Researcher: The target is a bacterial HicA-family toxin from an addiction module, and the binder is a nanobody, numbered sequentially along its chain.

Target: MPKIPQIKPRDVEKVLLKEGFVDRTTKSSHVVFVHKDGRRTVVPVHNKPVSTGTLRAILRQAKISVEDFLEEV

Starting nanobody: QVQLQESGGGLVQPGGSLRLSCAASGSTDNIDLMGWYRQDPGKGRELVALILSSGSTLYAGSVKGRFTISRDNAKNTVYLEMSSLKPEDTAVYYCNAAEISEDLEITDFWGQGTQVTVSS

Predicted complex (target, then binder):
Amino acid sequence: MPKIPQIKPRDVEKVLLKEGFVDRTTKSSHVVFVHKDGRRTVVPVHNKPVSTGTLRAILRQAKISVEDFLEEV
Amino acid sequence: QVQLQESGGGLVQPGGSLRLSCAASGSTDNIDLMGWYRQDPGKGRELVALILSSGSTLYAGSVKGRFTISRDNAKNTVYLEMSSLKPEDTAVYYCNAAEISEDLEITDFWGQGTQVTVSS
């Protein structure tokens, strides 16, 4: 199982933008990312590392593998 | 627990206009975003327009300037005003509603779709 470094929301947002998602702020607590092919995910708004569970939920909803994510971060 | 009913599809000539409606009923208090997606035969669904509970909107590049999404919160209804329609806009249009949990999980609700055909 690959080690997952301390990933902040900003790191996740950068990868999502590289993957073609565009962002929209809906609430102070999170940002929605949307892709033209219908994929959507949500990223929290804070400067702390995301939990492994949160990261996995974000990536699962974006349909991005952890391996692909780590190559782009 | 959210039901979506679409209406307004049909056949229209190029350059024409249509207004799609999507009424949400059921447990609607927690809907964070609503929108329209479309699907060509043999392809996946693509985003057309999105409206968030904040009122913020997002449009696919191919429809920006021609389509307008709006929401009537009193009726829990979302509209898509389509103008300057082109043959490439021909598709089944699906209404979507989504809820976002505290754990950042997205739960989607979909309508059954309404056909829009742009042909001379």
């Amino acid at each position: 199982m690959p080690k997952i470094p301390q990933i902040k929301p900003r790191d996740v947002e950068k990868v999502l933008l590289k993957e073609g998602f565009v962002d929209r702020t809906t609430k102070s607590s999170h940002v929605v990312f949307v892709h033209k092919d219908g994929r959507r995910t949500v990223v929290p708004v804070h400067n702390k590392p995301v939990s492994t569970g949160t990261l996995r939920a974000i990536l699962r909803q974006a349909k991005i593998s952890v391996e692909d994510f780590l190559e782009e971060v | 627990q959210v039901q979506l009913q679409e209406s307004g599809g049909g056949l229209v000539q190029p350059g024409g206009s249509l207004r799609l409606s999507c009424a949400a009923s059921g447990s609607t208090d927690n809907i964070d975003l609503m929108g329209w997606y479309r699907q060509d035969p043999g392809k996946g669904r693509e985003l057309v327009a999105l409206i968030l509970s904040s009122g913020s909107t997002l449009y696919a590049g191919s429809v920006k300037g021609r389509f307008t999404i709006s929401r009537d919160n009193a009726k829990n209804t979302v509209y898509l005003e389509m103008s300057s329609l082109k043959p490439e806009d021909t598709a089944v249009y699906y209404c979507n509603a989504a809820e976002i949990s505290e754990d950042l999980e997205i739960t989607d609700f979909w309508g059954q779709g309404t056909q829009v055909t742009v042909s001379s």

Where is the site?

Modeller: It covers target strands carrying Arg24, His30, Val32, Val34, Arg40 and Val42, loop residues Thr25 to Lys27, and helical Arg60 and Gln61. All structures and binding changes here are computed, not measured.

Researcher: Taking the starting nanobody as the current lead, does binding go up, down or stay flat after Asp32→Phe + Asp108→Asn?

Modeller: Down, as predicted. In CDR1, Phe32 trades a salt bridge with target Lys27 for packing on target Val32. In CDR3, Asn108 reduces a salt bridge with target Arg40 to a hydrogen bond. Losing two charge pairs probably outweighs the new packing.

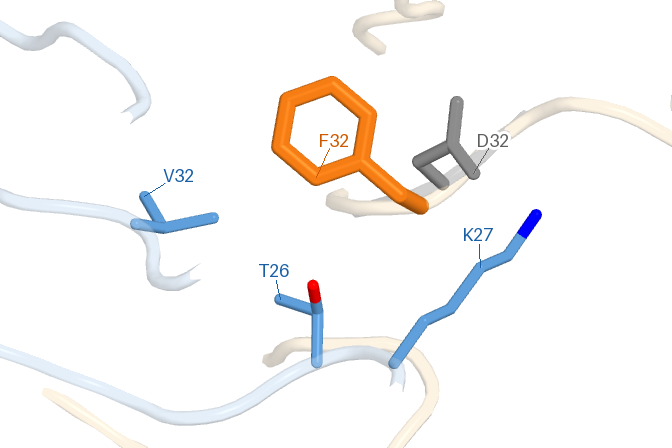
Asp32→Phe near target Lys27 and Val32, with the old side chain gray, the new one orange and target residues blue. Each close-up shows one of several predicted models, with close polar atoms joined by dashes; only those that persist from model to model count as bonds in the text.

Researcher: Imagine Asp32→Glu + Leu58→Trp + Asp108→Glu. How would affinity compare?

Modeller: Predicted affinity is lower. Glu108 keeps its salt bridge, but Glu32 leaves target Lys27 to hydrogen-bond with His30. In CDR2, Trp58 keeps target Val34 and reaches Lys36, but loses Val22 and Arg24. Preserving charge need not preserve a partner.

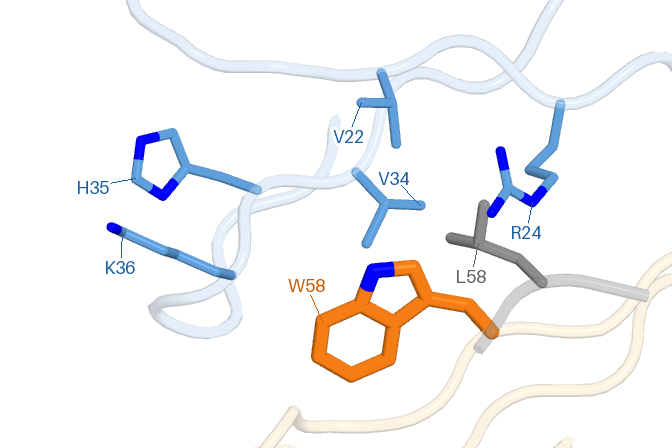
Leu58→Trp beside target Val22, Arg24, Val34 and Lys36.

Researcher: Which binds more tightly, Ser56→Arg + Ile100→Phe + Ile106→Phe or the current lead?

Modeller: The lead is predicted to. Arg56 in CDR2 only grazes the target. In CDR3, Phe100 still rests on target His30 and Val42, but Phe106 loses Val42 and the backbone hydrogen bond to Gln61. The rings may be too bulky here.

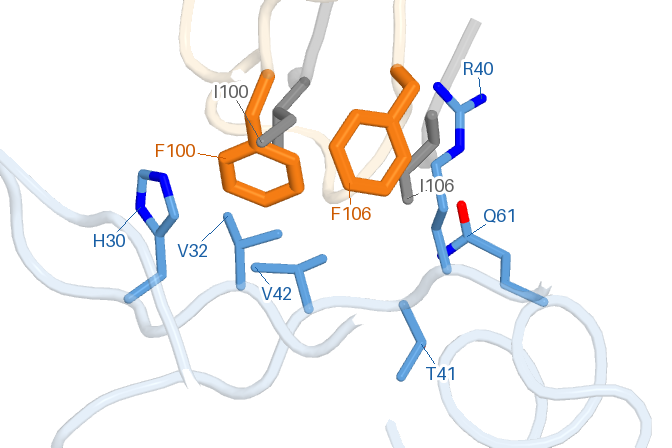
Ile100→Phe and Ile106→Phe around target His30, Val42 and Gln61.

Researcher: Does Ser56→Asp + Leu58→Phe help, hurt or do neither?

Modeller: It helps in the prediction and becomes the current lead. Where serine hardly reached target Arg24, Asp56 lies against it and hydrogen-bonds to Thr25's backbone. Phe58 leaves Arg24 but spans target Val22, Val34, His35 and Lys36. An acid plausibly suits this basic neighborhood, though either change could be responsible. The gain comes despite binder Asp32 losing its salt bridge.

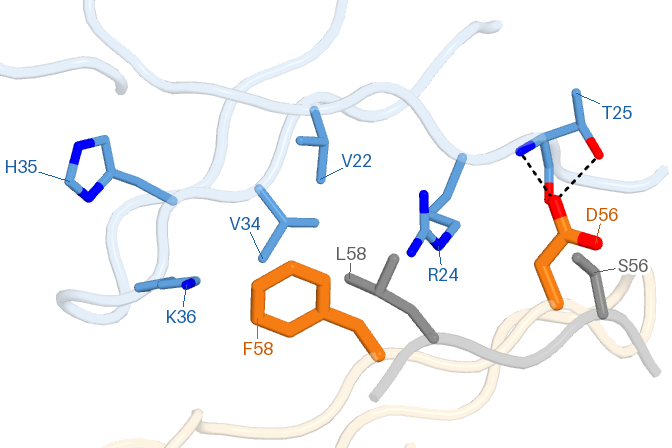
Ser56→Asp and Leu58→Phe near target Val22, Arg24, Thr25 and Val34.

Researcher: Does Ser53→Ile + Thr107→Glu enhance binding?

Modeller: Yes, predicted binding improves, and both changes carry forward. CDR2's Ile53 gives up serine's hydrogen bond to the backbone of target Lys27 and packs against Thr26. Binder Asp32 regains its salt bridge and Leu52 its contact with target Thr26, so the loops may sit better. CDR3 position 107 has no stable contact before or after.

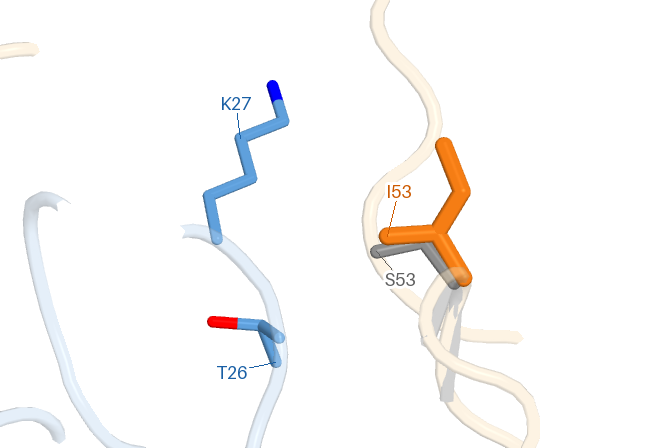
Ser53→Ile beside target Thr26 and Lys27.

Researcher: Up, down or flat after Thr28→Ile + Phe58→Tyr + Glu99→Leu?

Modeller: Predicted binding goes up, making this the current lead. Tyr58 keeps target Val22 and Val34 but loses His35 and Lys36. Positions 28 in CDR1 and 99 in CDR3 make no lasting contact either way. Binder Leu33 picks up target Val32, and Ile53 meets target Lys27, but the changed residues' own contacts don't explain the gain.

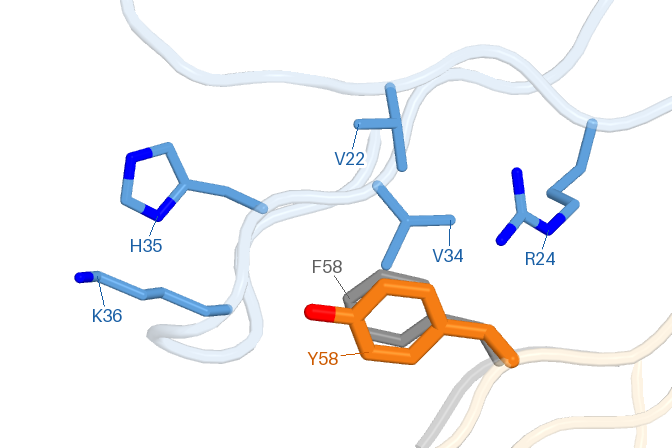
Phe58→Tyr near target Val22, Val34, His35 and Lys36.

Researcher: What would Asp32→Thr + Ser54→Asn + Ile100→Thr do to affinity?

Modeller: Expected affinity is far lower, and no reliable complex emerges. In the lead, Asp32 pairs with target Lys27, CDR2's Ser54 hydrogen-bonds to target Thr25's backbone, and Ile100 covers target His30 and Val42. Disturbing all three loops may be too much.

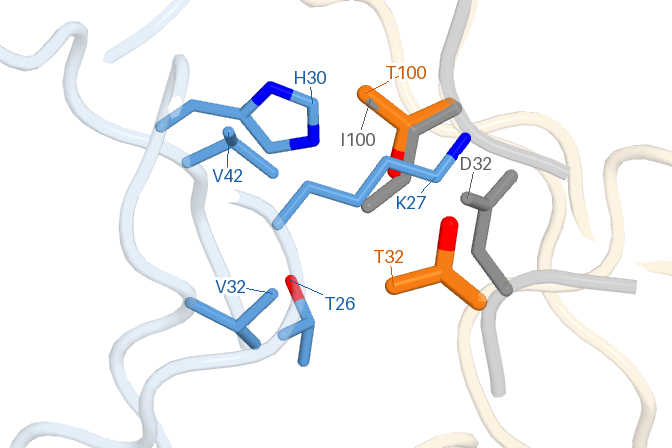
Asp32→Thr and Ile100→Thr near target Lys27, His30 and Val42.

Researcher: Which is tighter, Asp32→Trp + Thr57→Glu + Ile106→Asn or the current lead?

Modeller: The lead, by a wide predicted margin. The variant's placement is uncertain, so its contacts are unknown. It removes the acid facing target Lys27, alters a CDR2 residue whose backbone bonds to target Arg24, and puts a polar amide where isoleucine covered target Val42.

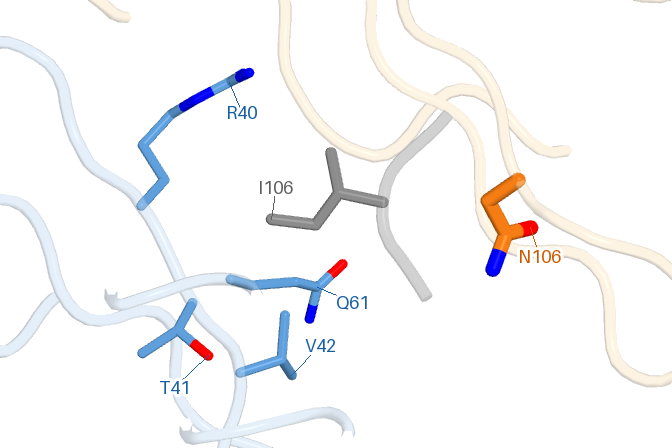
Ile106→Asn laid onto the earlier design's pose, near target Arg40, Thr41, Val42 and Gln61.

Researcher: How do you rate Ser54→Leu + Leu104→Ala?

Modeller: It is predicted to hurt. Leu54 touches target Thr26 and Lys27 but loses the hydrogen bond to Thr25. In CDR3, Ala104 keeps its backbone bond to target Gln61 and meets Ile58, yet loses leucine's packing on His30, Val42 and Pro44. A methyl group is probably too small for that patch.

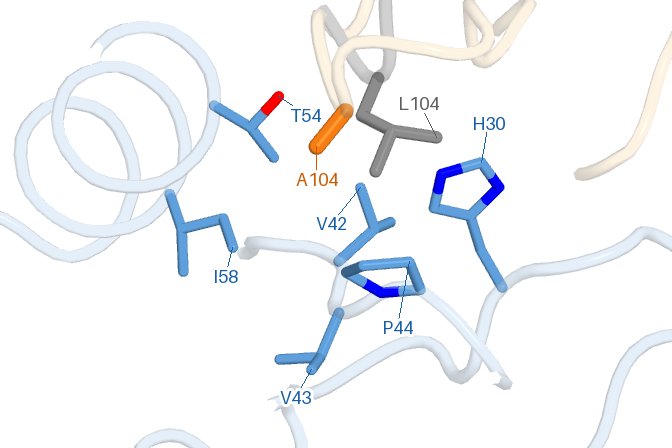
Leu104→Ala near target His30, Val42, Pro44 and Ile58.

Researcher: Is binding enhanced by Ile100→Leu + Leu104→Gly + Glu105→Arg?

Modeller: No, predicted binding falls sharply. Leu100 keeps target Val42 but loses His30, and Gly104 retains only its backbone bond. CDR3's Arg105 touches target Ala57 instead of forming glutamate's salt bridge with Arg60. Thinner packing and a positive charge near an arginine could both contribute.

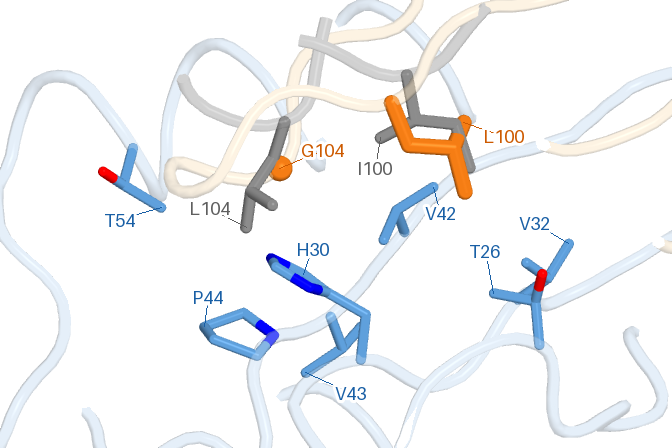
Ile100→Leu and Leu104→Gly around target His30, Val42 and Pro44.

Researcher: Which way does binding move with Ile53→Arg + Ile100→Met?

Modeller: Far down in the prediction, with no dependable binding geometry. Arginine brings positive charge where Ile53 lay against target Lys27, and flexible methionine may fit target His30 and Val42 less well than branched isoleucine. Both explanations are tentative.

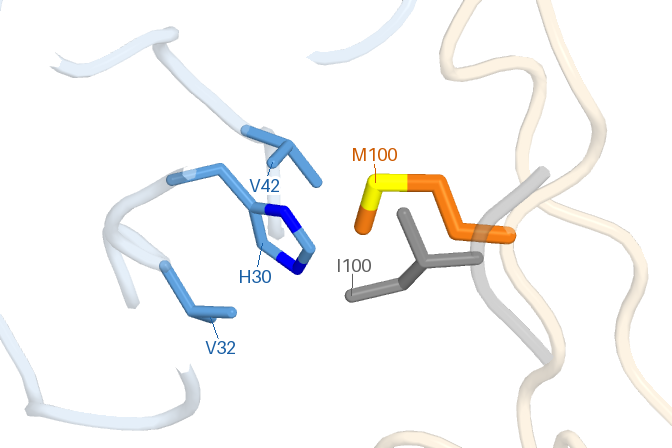
Ile100→Met laid onto the earlier design's pose, near target His30, Val32 and Val42.

Researcher: Suppose the changes are Asp56→Glu + Ile100→Val + Leu104→Gln. How does affinity compare?

Modeller: Computed affinity is much lower, and the variant cannot be placed with confidence. A longer acid might miss target Thr25's backbone, while smaller Val100 and polar Gln104 would offer less nonpolar surface to target Val42.

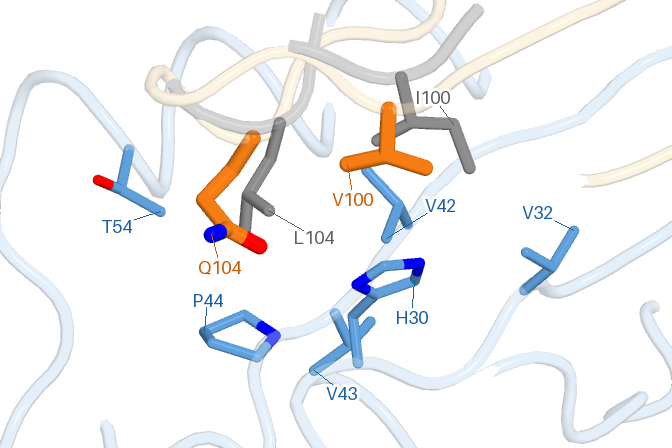
Ile100→Val and Leu104→Gln near target His30, Val42 and Pro44.

Researcher: Between Ile53→Asn + Ser54→His + Glu105→Gln and the current lead, which binds more tightly?

Modeller: Predictions strongly favor the lead. Asn53 only brushes the target loop, and His54 hydrogen-bonds to the backbone of target Lys27 instead of Thr25. Gln105 reduces the salt bridge with target Arg60 to a hydrogen bond. Binder Asp56 swaps its Thr25 bond for a salt bridge with target Arg24, apparently too little compensation.

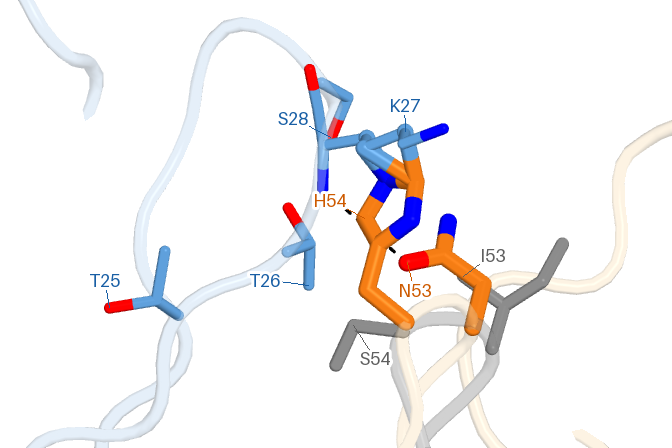
Ile53→Asn and Ser54→His along target Thr25, Thr26 and Lys27.

Researcher: Is Thr57→Glu + Leu104→His + Ile106→Tyr helpful, harmful or neutral?

Modeller: Very harmful, in the model. The binder shifts, and Glu57 loses the backbone bond to target Arg24. His104 moves to target His46, while Tyr106 keeps Val42 but leaves Arg40 and Thr41 for helical Thr54 and Ala57. Both backbone bonds to target Gln61 disappear, suggesting the rings don't fit the original arrangement.

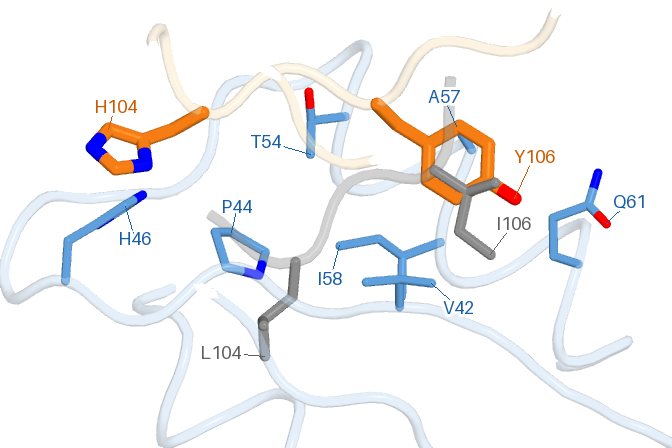
Leu104→His and Ile106→Tyr near target Val42, His46, Thr54 and Ala57, with the old binder laid onto the new pose.

Researcher: Does Leu33→Arg + Asp56→Ser strengthen binding?

Modeller: No, it greatly reduces predicted binding and leaves the pose unresolved. CDR1's Leu33 rested on target Val32, a nonpolar spot near Arg40 that probably disfavors arginine. Ser56 also removes the acid beside target Arg24.

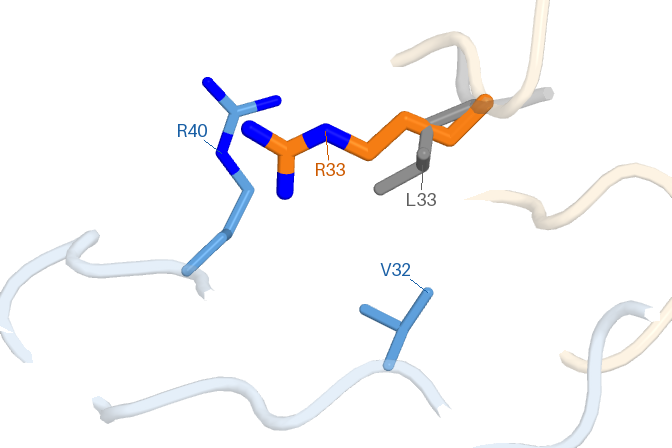
Leu33→Arg laid onto the earlier design's pose, near target Val32 and Arg40.

Researcher: Up, down or flat for Leu33→Phe + Ile53→Val?

Modeller: The prediction is down. Phe33 keeps target Val32 and adds Arg40, while Val53 keeps Lys27 and adds Thr26. However, binder Leu104 loses target Val42, and Ser54 stops packing on target Thr25. Local gains may come at the neighbors' expense.

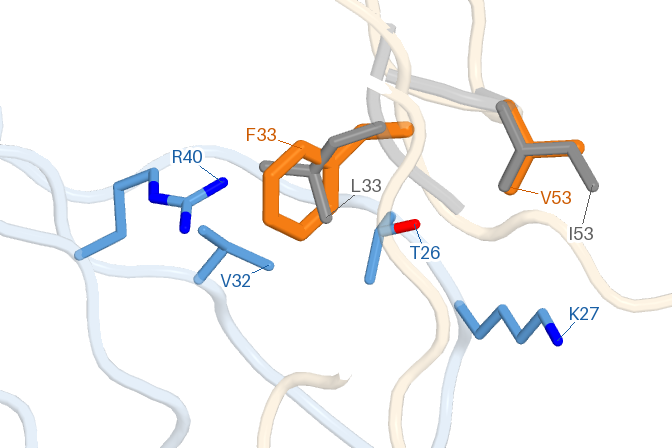
Leu33→Phe and Ile53→Val near target Thr26, Lys27, Val32 and Arg40.

Researcher: How would affinity compare with Asp32→Phe + Leu52→Phe?

Modeller: It is predicted to be far lower. Phe32 exchanges the salt bridge with target Lys27 for packing on Thr26 and Val32. CDR2's Phe52 touches target Arg24, Thr26 and Val32, as leucine did. Two rings on one patch may crowd it, since binder Leu33, Leu50 and Ser54 all lose contacts.

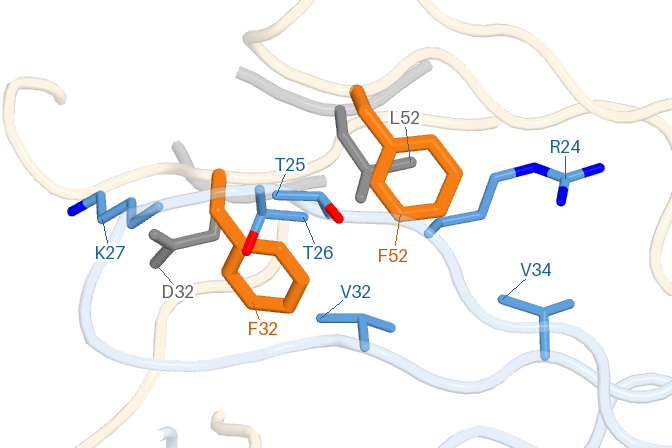
Asp32→Phe and Leu52→Phe around target Arg24, Thr26, Lys27 and Val32.

Researcher: Which design is best overall?

Modeller: The one carrying Thr28→Ile + Ser53→Ile + Ser56→Asp + Leu58→Tyr + Glu99→Leu + Thr107→Glu. Its modelled interface is confident, and its predicted binding is far better than the starting nanobody's.

Final sequence: QVQLQESGGGLVQPGGSLRLSCAASGSIDNIDLMGWYRQDPGKGRELVALILISGDTYYAGSVKGRFTISRDNAKNTVYLEMSSLKPEDTAVYYCNAALISEDLEIEDFWGQGTQVTVSS

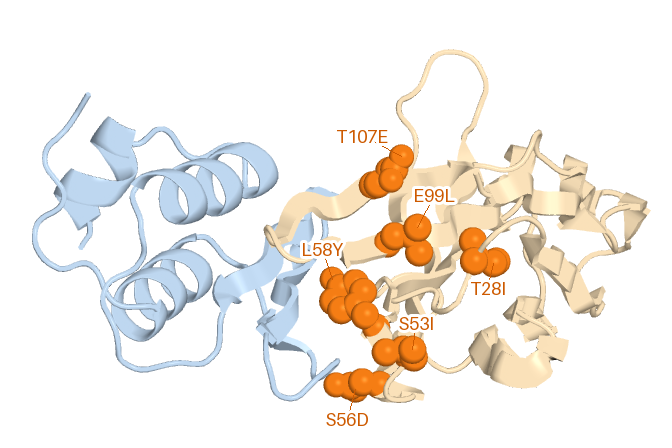
The final complex, with the target pale blue, the binder pale orange and side chains differing from the start as orange spheres.

Researcher: What does this target want from a binder?

Modeller: The predictions favor an aliphatic CDR3 core, with Ile100, Leu104 and Ile106 around target Val42 and backbone bonds to Gln61. They also favor acids facing the target's basic residues: Asp32 at Lys27, Asp56 at Arg24, Glu105 at Arg60 and Asp108 at Arg40. Binder Leu33, Leu52 and Ile53 supply moderately sized nonpolar packing, small Ser54 bonds to the target loop, and Tyr58 covers target Val22 and Val34.

Changes always come in groups, so individual effects remain inferred. Still, the predictions argue against introducing arginines, removing those acids, adding rings at binder positions 32, 33 or 52, or making the CDR3 core smaller, polar or aromatic.